The target is a muconolactone isomerase domain-containing protein from a Burkholderiaceae bacterium.

Target sequence: MTALCACSAPASMPHSDTAPVIAALIVKPRVTTSDPAAVLKPMRATLGEAAGTRYVRALAGDAHLVHLTGPAQPGEVAQLIERLRSSAAFQYVELDSMMKIR

Starting minibinder: SEEERERRIEDFYRALNGAVLDFFVANELSAEIARRALAEGYIVFAEGEEDLEVLHRRYLRRVLRYLRRHLSPEDVEGLRRSLERTFREFMQ

Backbone model:
């Protein structure tokens, strides 16, 4: 028995932060914000349980770098992006090609 | 550190891409053409150059050469100005 087992009972949200990253996205919300929660909330509303999100950092031009995480698989990324693009919450959503998966 | 340098190069690429995307949205231009332009910019950064000024020049040259086939001269010049401004701001 180890302290790792004790971590299995954190608040209902933190375990999505340990899911594997399947893609990085550049997201620009239609309503400009510097608040990570304001970026993630509409993303999560759109994606539901299909994928998790993890905020990375702000980018120039009021855009944001956000990781998509499991449970989605890498092959699902394109359809998830199209779902996000269909949302009125975002001016654009683009795949971040500089995410290195070497 | 090497990690901080690599992150800065990656964030510079993201900043230039953001400028292209912003310009296309603001001018109601094709998102598909924007994505193709971003792919041209990726080729520049994939070559492994680390000098931001060299990366900027090559990105501008390659991306604008592609976009001249799809955009008016006025739009190409507007985007060029936006990318120059982005570089100056990033270097601050």
């Amino acid at each position: 028995m180890t302290a790792l087992c004790a971590c299995s009972a954190p608040a209902s949200m933190p375990h999505s932060d340990t899911a594997p990253v399947i893609a990085a996205l550049i997201v620009k919300p239609r309503v400009t914000t510097s608040d990570p929660a304001a970026v993630l909330k509409p993303m999560r509303a759109t994606l539901g349980e299909a994928a998790g999100t993890r905020y990375v950092r702000a980018l120039a031009g009021d855009a944001h770098l956000v990781h998509l995480t499991g449970p989605a698989q890498p092959g699902e990324v394109a359809q998830l992006i199209e779902r996000l693009r269909s949302s009125a919450a975002f001016q654009y959503v683009e795949l971040d090609s500089m995410m290195k998966i070497r | 550190s090497e990690e901080e340098r690599e992150r800065r190069i990656e964030d510079f690429y993201r900043a230039l891409n953001g400028a292209v995307l912003d310009f296309f949205v603001a001018n109601e231009l094709s998102a598909e053409i924007a994505r193709r332009a971003l792919a041209e910019g990726y080729i520049v950064f994939a070559e492994g150059e680390e000098d931001l000024e060299v990366l900027h020049r090559r990105y501008l040259r390659r991306v604008l050469r592609y976009l001249r086939r799809h955009l008016s001269p006025e739009d190409v010049e507007g985007l060029r100005r936006s990318l120059e401004r982005t570089f100056r701001e990033f270097m601050q």

All structures and binding effects described here are computed predictions, and none has been measured.

Trial 1, Arg14→Lys/Arg35→Glu, scores far below the starting design, which serves as the baseline. On binder helix 1, Lys14 keeps the arginine's salt bridge to target Asp96 and its packing against Ile26 and Leu59. On helix 2, Glu35 pairs with target Arg85, but faces a like charge in target Glu94, the former partner of Arg35. That exchange may be costly, though the two mutations are not separated here.

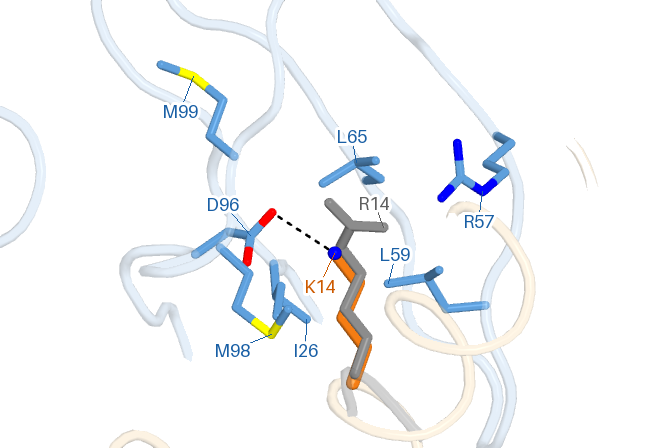
Arg14→Lys near target Ile26, Leu59 and Asp96, with the old side chain gray, the new one orange and target residues blue. Dashes in these pictures mark polar contacts in a single prediction; the text goes by what most predictions agree on, which may be fewer bonds.

In trial 2, Asp11→Glu/Tyr13→His scores about level with the baseline and is not kept. Both sit on helix 1. Glu11 preserves the salt bridge to target Arg57, and His13 still rests against target Met98 but lacks the tyrosine's hydrogen bond to Ser97. That bond appears dispensable.

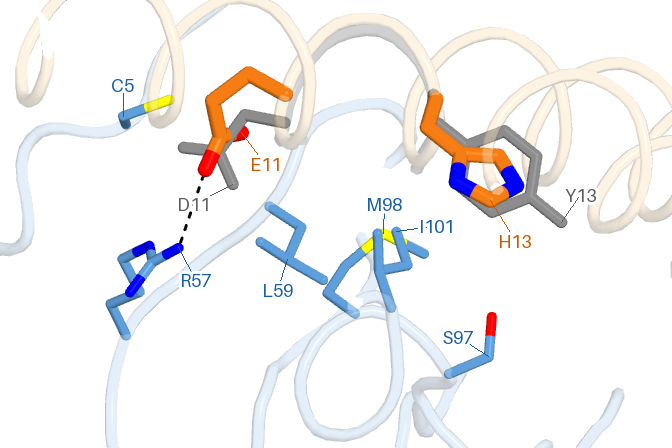
Asp11→Glu/Tyr13→His with target Arg57, Ser97 and Met98.

Trial 3 makes Leu21→Asp, and the modelled interface deteriorates sharply. Leu21, on helix 1, lies against target Tyr92 and Glu94, whereas the variant cannot be placed reliably on the target. A likely cause is that aspartate removes nonpolar surface and brings a negative charge next to Glu94.

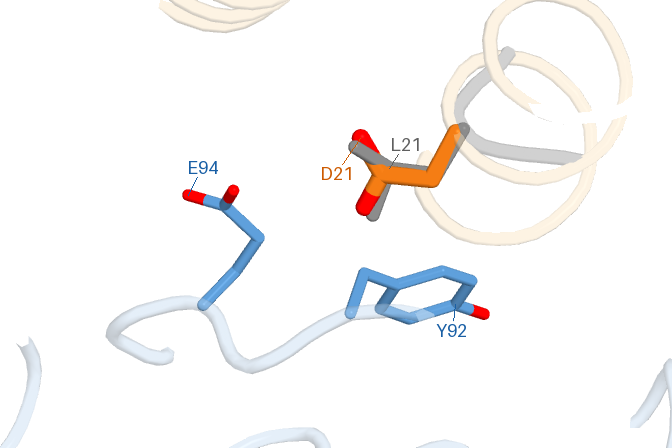
Leu21→Asp laid onto the baseline pose, beside target Tyr92 and Glu94.

Asp11→Thr/Asp22→Glu, trial 4, scores far below the baseline. The two helix 1 aspartates form salt bridges with target Arg57 and Lys28, respectively, and the variant has no dependable binding geometry. Threonine cannot supply the first charge pair, and the longer glutamate may fit the second poorly; either could be responsible.

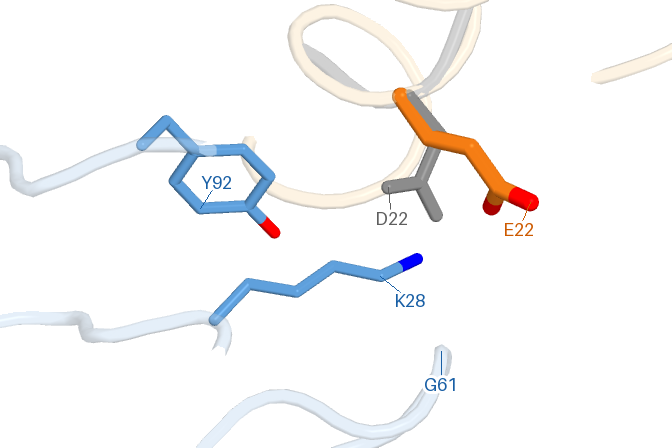
Asp22→Glu overlaid on the baseline pose, near target Lys28 and Tyr92.

With Asp11→Tyr/Arg35→Tyr in trial 5, the modelled interface deteriorates severely. Neutral rings replace the binder's charged partners for target Arg57 and Glu94. The docking is too uncertain to show new contacts, but losing a salt bridge from each helix is a plausible explanation.

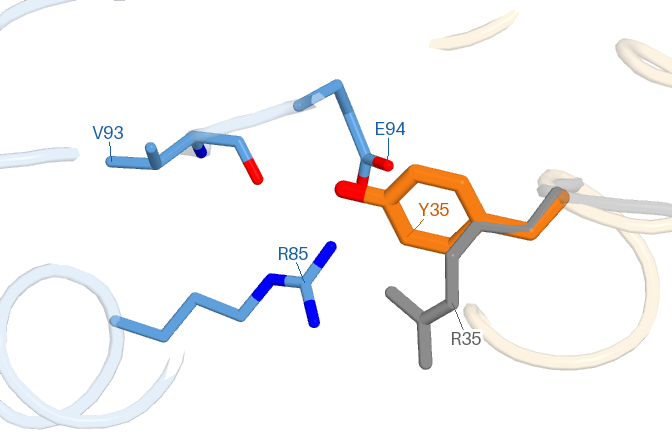
Arg35→Tyr laid onto the baseline pose, with target Arg85 and Glu94.

Trial 6, Tyr13→Trp/Leu21→His, scores far below the baseline. Trp13 still touches target Met98, and His21 still meets target Tyr92 and Glu94. The hydrogen bond to target Ser97 disappears, but trial 2 tolerates that, so the contacts do not explain the drop. Bulk at position 13 or polarity at 21 may be at fault.

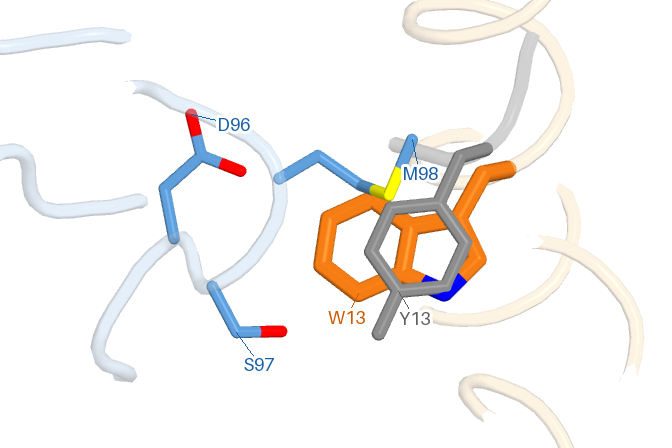
Tyr13→Trp beside target Asp96, Ser97 and Met98.

In trial 7, Arg14→Val scores below the baseline. Valine retains the nonpolar contacts with target Ile26 and Leu59 but loses the salt bridge to Asp96, which now has the like charge of binder Glu10 nearby. Position 14 seems to benefit from a polar tip that reaches this aspartate.

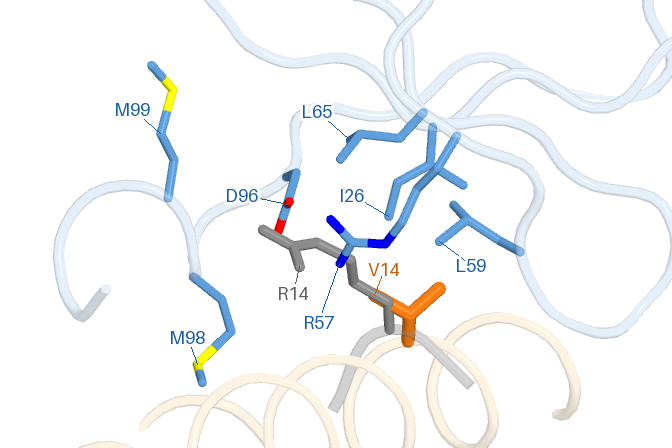
Arg14→Val among target Ile26, Leu59 and Asp96.

Trial 8 combines Glu10→Ser/Arg14→Glu, and the modelled interface deteriorates greatly, leaving no trustworthy pose. In the baseline, Glu10 on helix 1 leans on target Met98, and Arg14 pairs with target Asp96. Glu14 would probably repel that aspartate, although the shorter side chain at position 10 may also contribute.

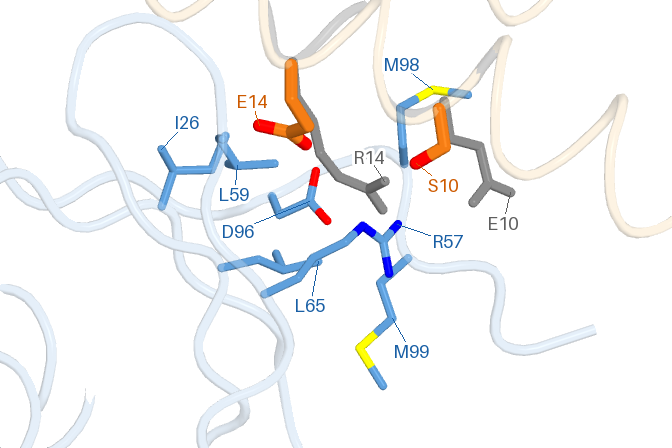
Glu10→Ser/Arg14→Glu overlaid on the baseline pose, near target Arg57, Asp96 and Met98.

Ile43→Lys, trial 9, scores above the baseline and is carried forward. Neither side chain at this helix 2 position makes a lasting contact with the target, so direct contacts do not account for the gain. Lysine may simply suit a solvent-facing helical site better.

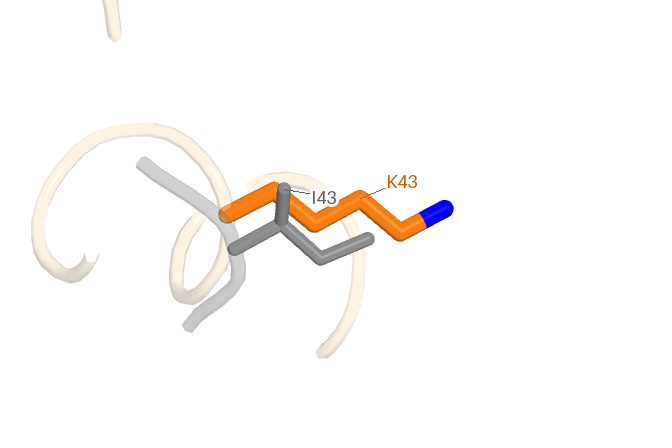
Ile43→Lys, with no target residue close enough to be drawn.

Trial 10 makes Arg14→Tyr on the new baseline, and the modelled interface is essentially unchanged in quality. The ring covers target Ile26 and Leu59, reaches Leu65, and hydrogen-bonds to Asp96 in place of the salt bridge. Target Arg57 loses a positively charged neighbour and pairs with binder Glu10. These gains and losses apparently cancel, and the baseline keeps Arg14.

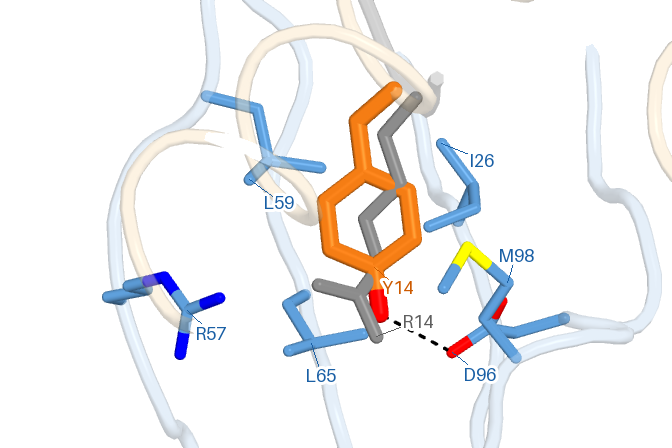
Arg14→Tyr with target Ile26, Leu59, Leu65 and Asp96.

In trial 11, Asp11→Pro scores below the baseline. The salt bridge to target Arg57 is lost, along with the contacts of binder Arg7 with Arg57 and binder Phe45 with target Met98. Besides removing the charge, proline lacks a backbone amide hydrogen and may distort helix 1.

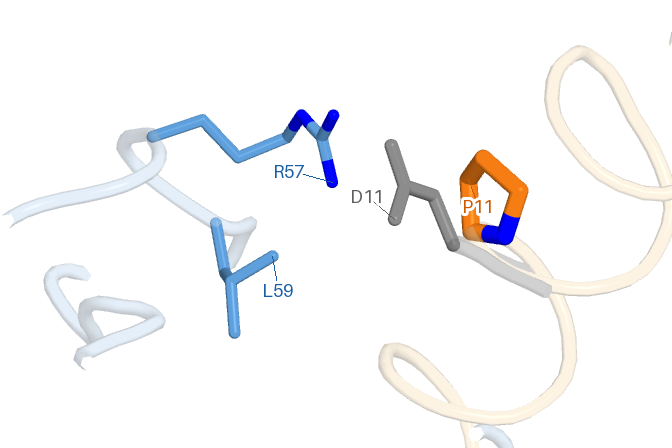
Asp11→Pro near target Arg57 and Leu59.

With Arg35→Glu alone in trial 12, the modelled interface deteriorates. Arg35 packs against target Arg85 and Glu94 and forms a salt bridge with the latter. Glu35 bridges to Arg85 instead, loses the packing and sits near the negative Glu94. Each residue has an attraction and a repulsion, but arginine's arrangement appears to be worth more.

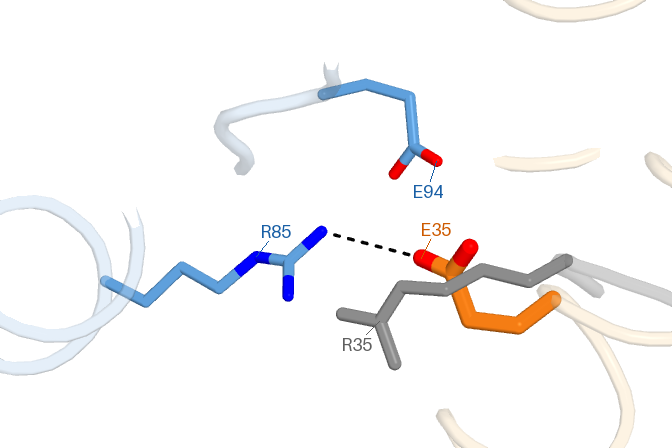
Arg35→Glu with target Arg85 and Glu94.

Trial 13, Arg14→Tyr/Tyr42→Phe, scores above the baseline, and both mutations join Lys43. Tyr14 again trades the salt bridge to target Asp96 for a hydrogen bond, and its packing now extends to Met98. On helix 2, Phe42 keeps the tyrosine's contacts with target Ser97 and Ile101 and adds Met98. Binder Glu10 engages target Arg57 and Arg102, while binder Tyr13 loses its hydrogen bond to Ser97. Since Tyr14 alone is neutral, Phe42 seems to make the difference, by itself or together with Tyr14. Removing the hydroxyl may let the ring settle closer to the nonpolar methionine.

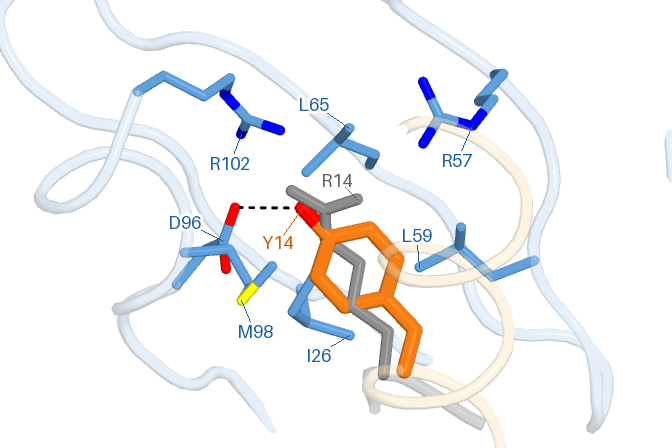
Arg14→Tyr among target Ile26, Leu59, Asp96, Met98 and Arg102.

Trial 14 applies Arg35→Glu to this baseline and scores below it. The salt bridge again moves from target Glu94 to Arg85, and binder Glu10 loses its packing against target Met98 and Arg102. A new contact between binder Leu38 and Glu94 evidently does not compensate.

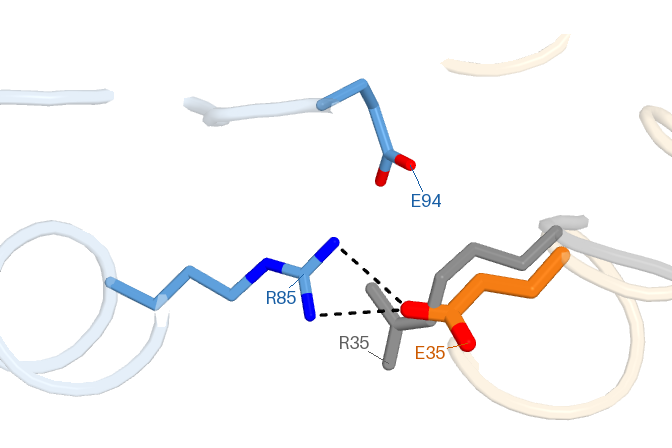
Arg35→Glu beside target Arg85 and Glu94.

Under Leu21→Gly/Asp22→Glu in trial 15, the modelled interface deteriorates sharply, and the binder's placement becomes uncertain. Glycine has no side chain to lay against target Tyr92 and Glu94, and it tends to destabilize helices. Glu22 could also disturb the salt bridge to target Lys28, so the loss cannot be assigned to either mutation.

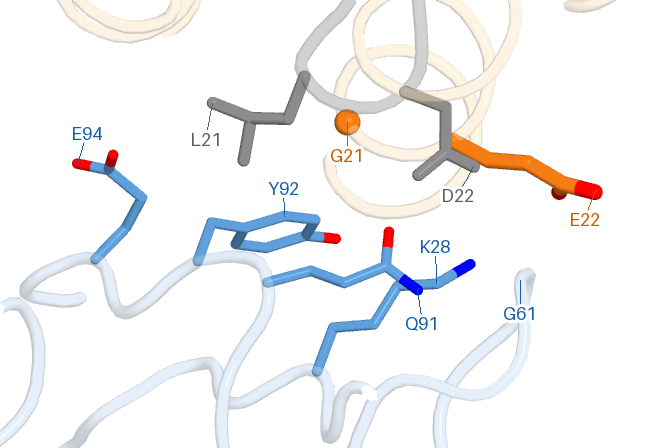
Leu21→Gly/Asp22→Glu with target Lys28, Tyr92 and Glu94.

Trial 16 introduces Asn17→His/Leu21→Met, and the modelled interface improves, so both enter the baseline. Asn17, on helix 1, has no persistent target contact, whereas His17 lies against target Ile26 and Glu94. Met21 preserves the leucine's contacts with target Tyr92 and Glu94. The histidine's added packing is a plausible source of the gain, though the flexible methionine may also fit better.

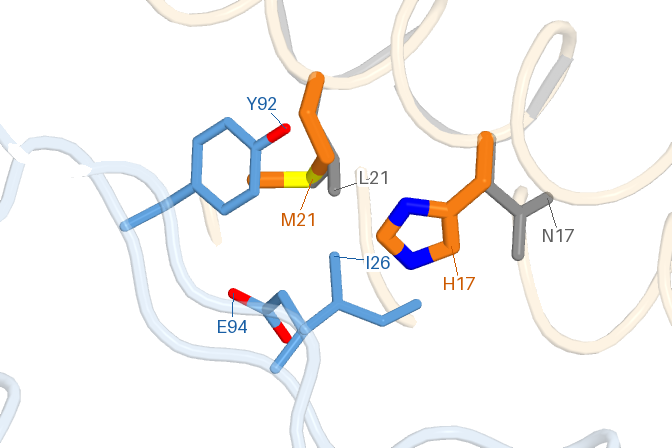
Asn17→His/Leu21→Met with target Ile26, Tyr92 and Glu94.

Ala46→Leu, trial 17, scores about the same as the baseline and is not adopted. The helix 2 alanine only grazes target Ile101, and leucine makes fuller contact with it. This extra nonpolar packing seems to add little to predicted binding.

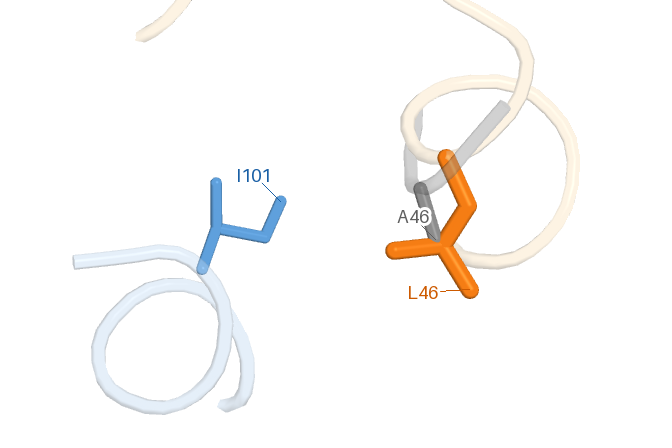
Ala46→Leu next to target Ile101.

The best design overall comes from trial 16. It carries Arg14→Tyr/Asn17→His/Leu21→Met/Tyr42→Phe/Ile43→Lys, scores far above the start and has a confidently predicted interface.

Final sequence: SEEERERRIEDFYYALHGAVMDFFVANELSAEIARRALAEGFKVFAEGEEDLEVLHRRYLRRVLRYLRRHLSPEDVEGLRRSLERTFREFMQ

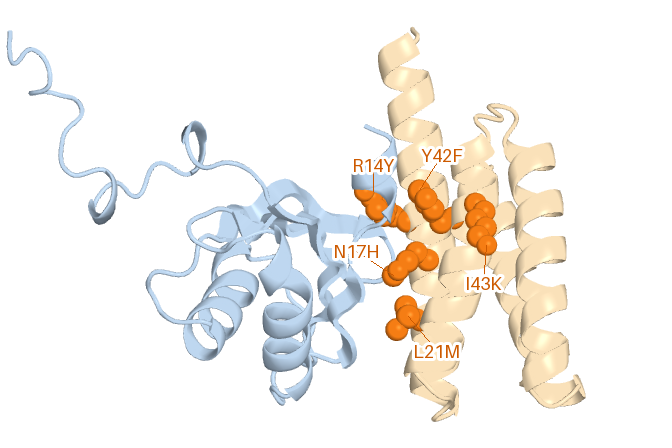
The whole final complex, with the target pale blue, the binder pale orange and side chains that differ from the start as orange spheres.

Against this target, the predictions favor nonpolar packing supported by specific charge pairs. Binder position 14 does best with a long side chain that covers target Ile26 and Leu59 and donates a hydrogen bond to Asp96, as arginine and tyrosine can. Position 21 suits leucine or methionine against target Tyr92 and Glu94. Histidine at 17, tested only with Met21, extends the packing between these patches. Phenylalanine at 42, tested only with Tyr14, covers target Met98 and Ile101. Lysine is preferred to isoleucine at 43 despite having no steady target contact.

The favored charges are an acid at binder position 11 for target Arg57, aspartate at 22 for target Lys28, and arginine at 35 for target Glu94. The predictions argue against proline at 11, valine at 14, aspartate at 21 and glutamate at 35. On the weaker evidence of paired mutations, they also discourage threonine or tyrosine at 11, tryptophan at 13, lysine or glutamate at 14, glycine or histidine at 21, glutamate at 22 and tyrosine at 35.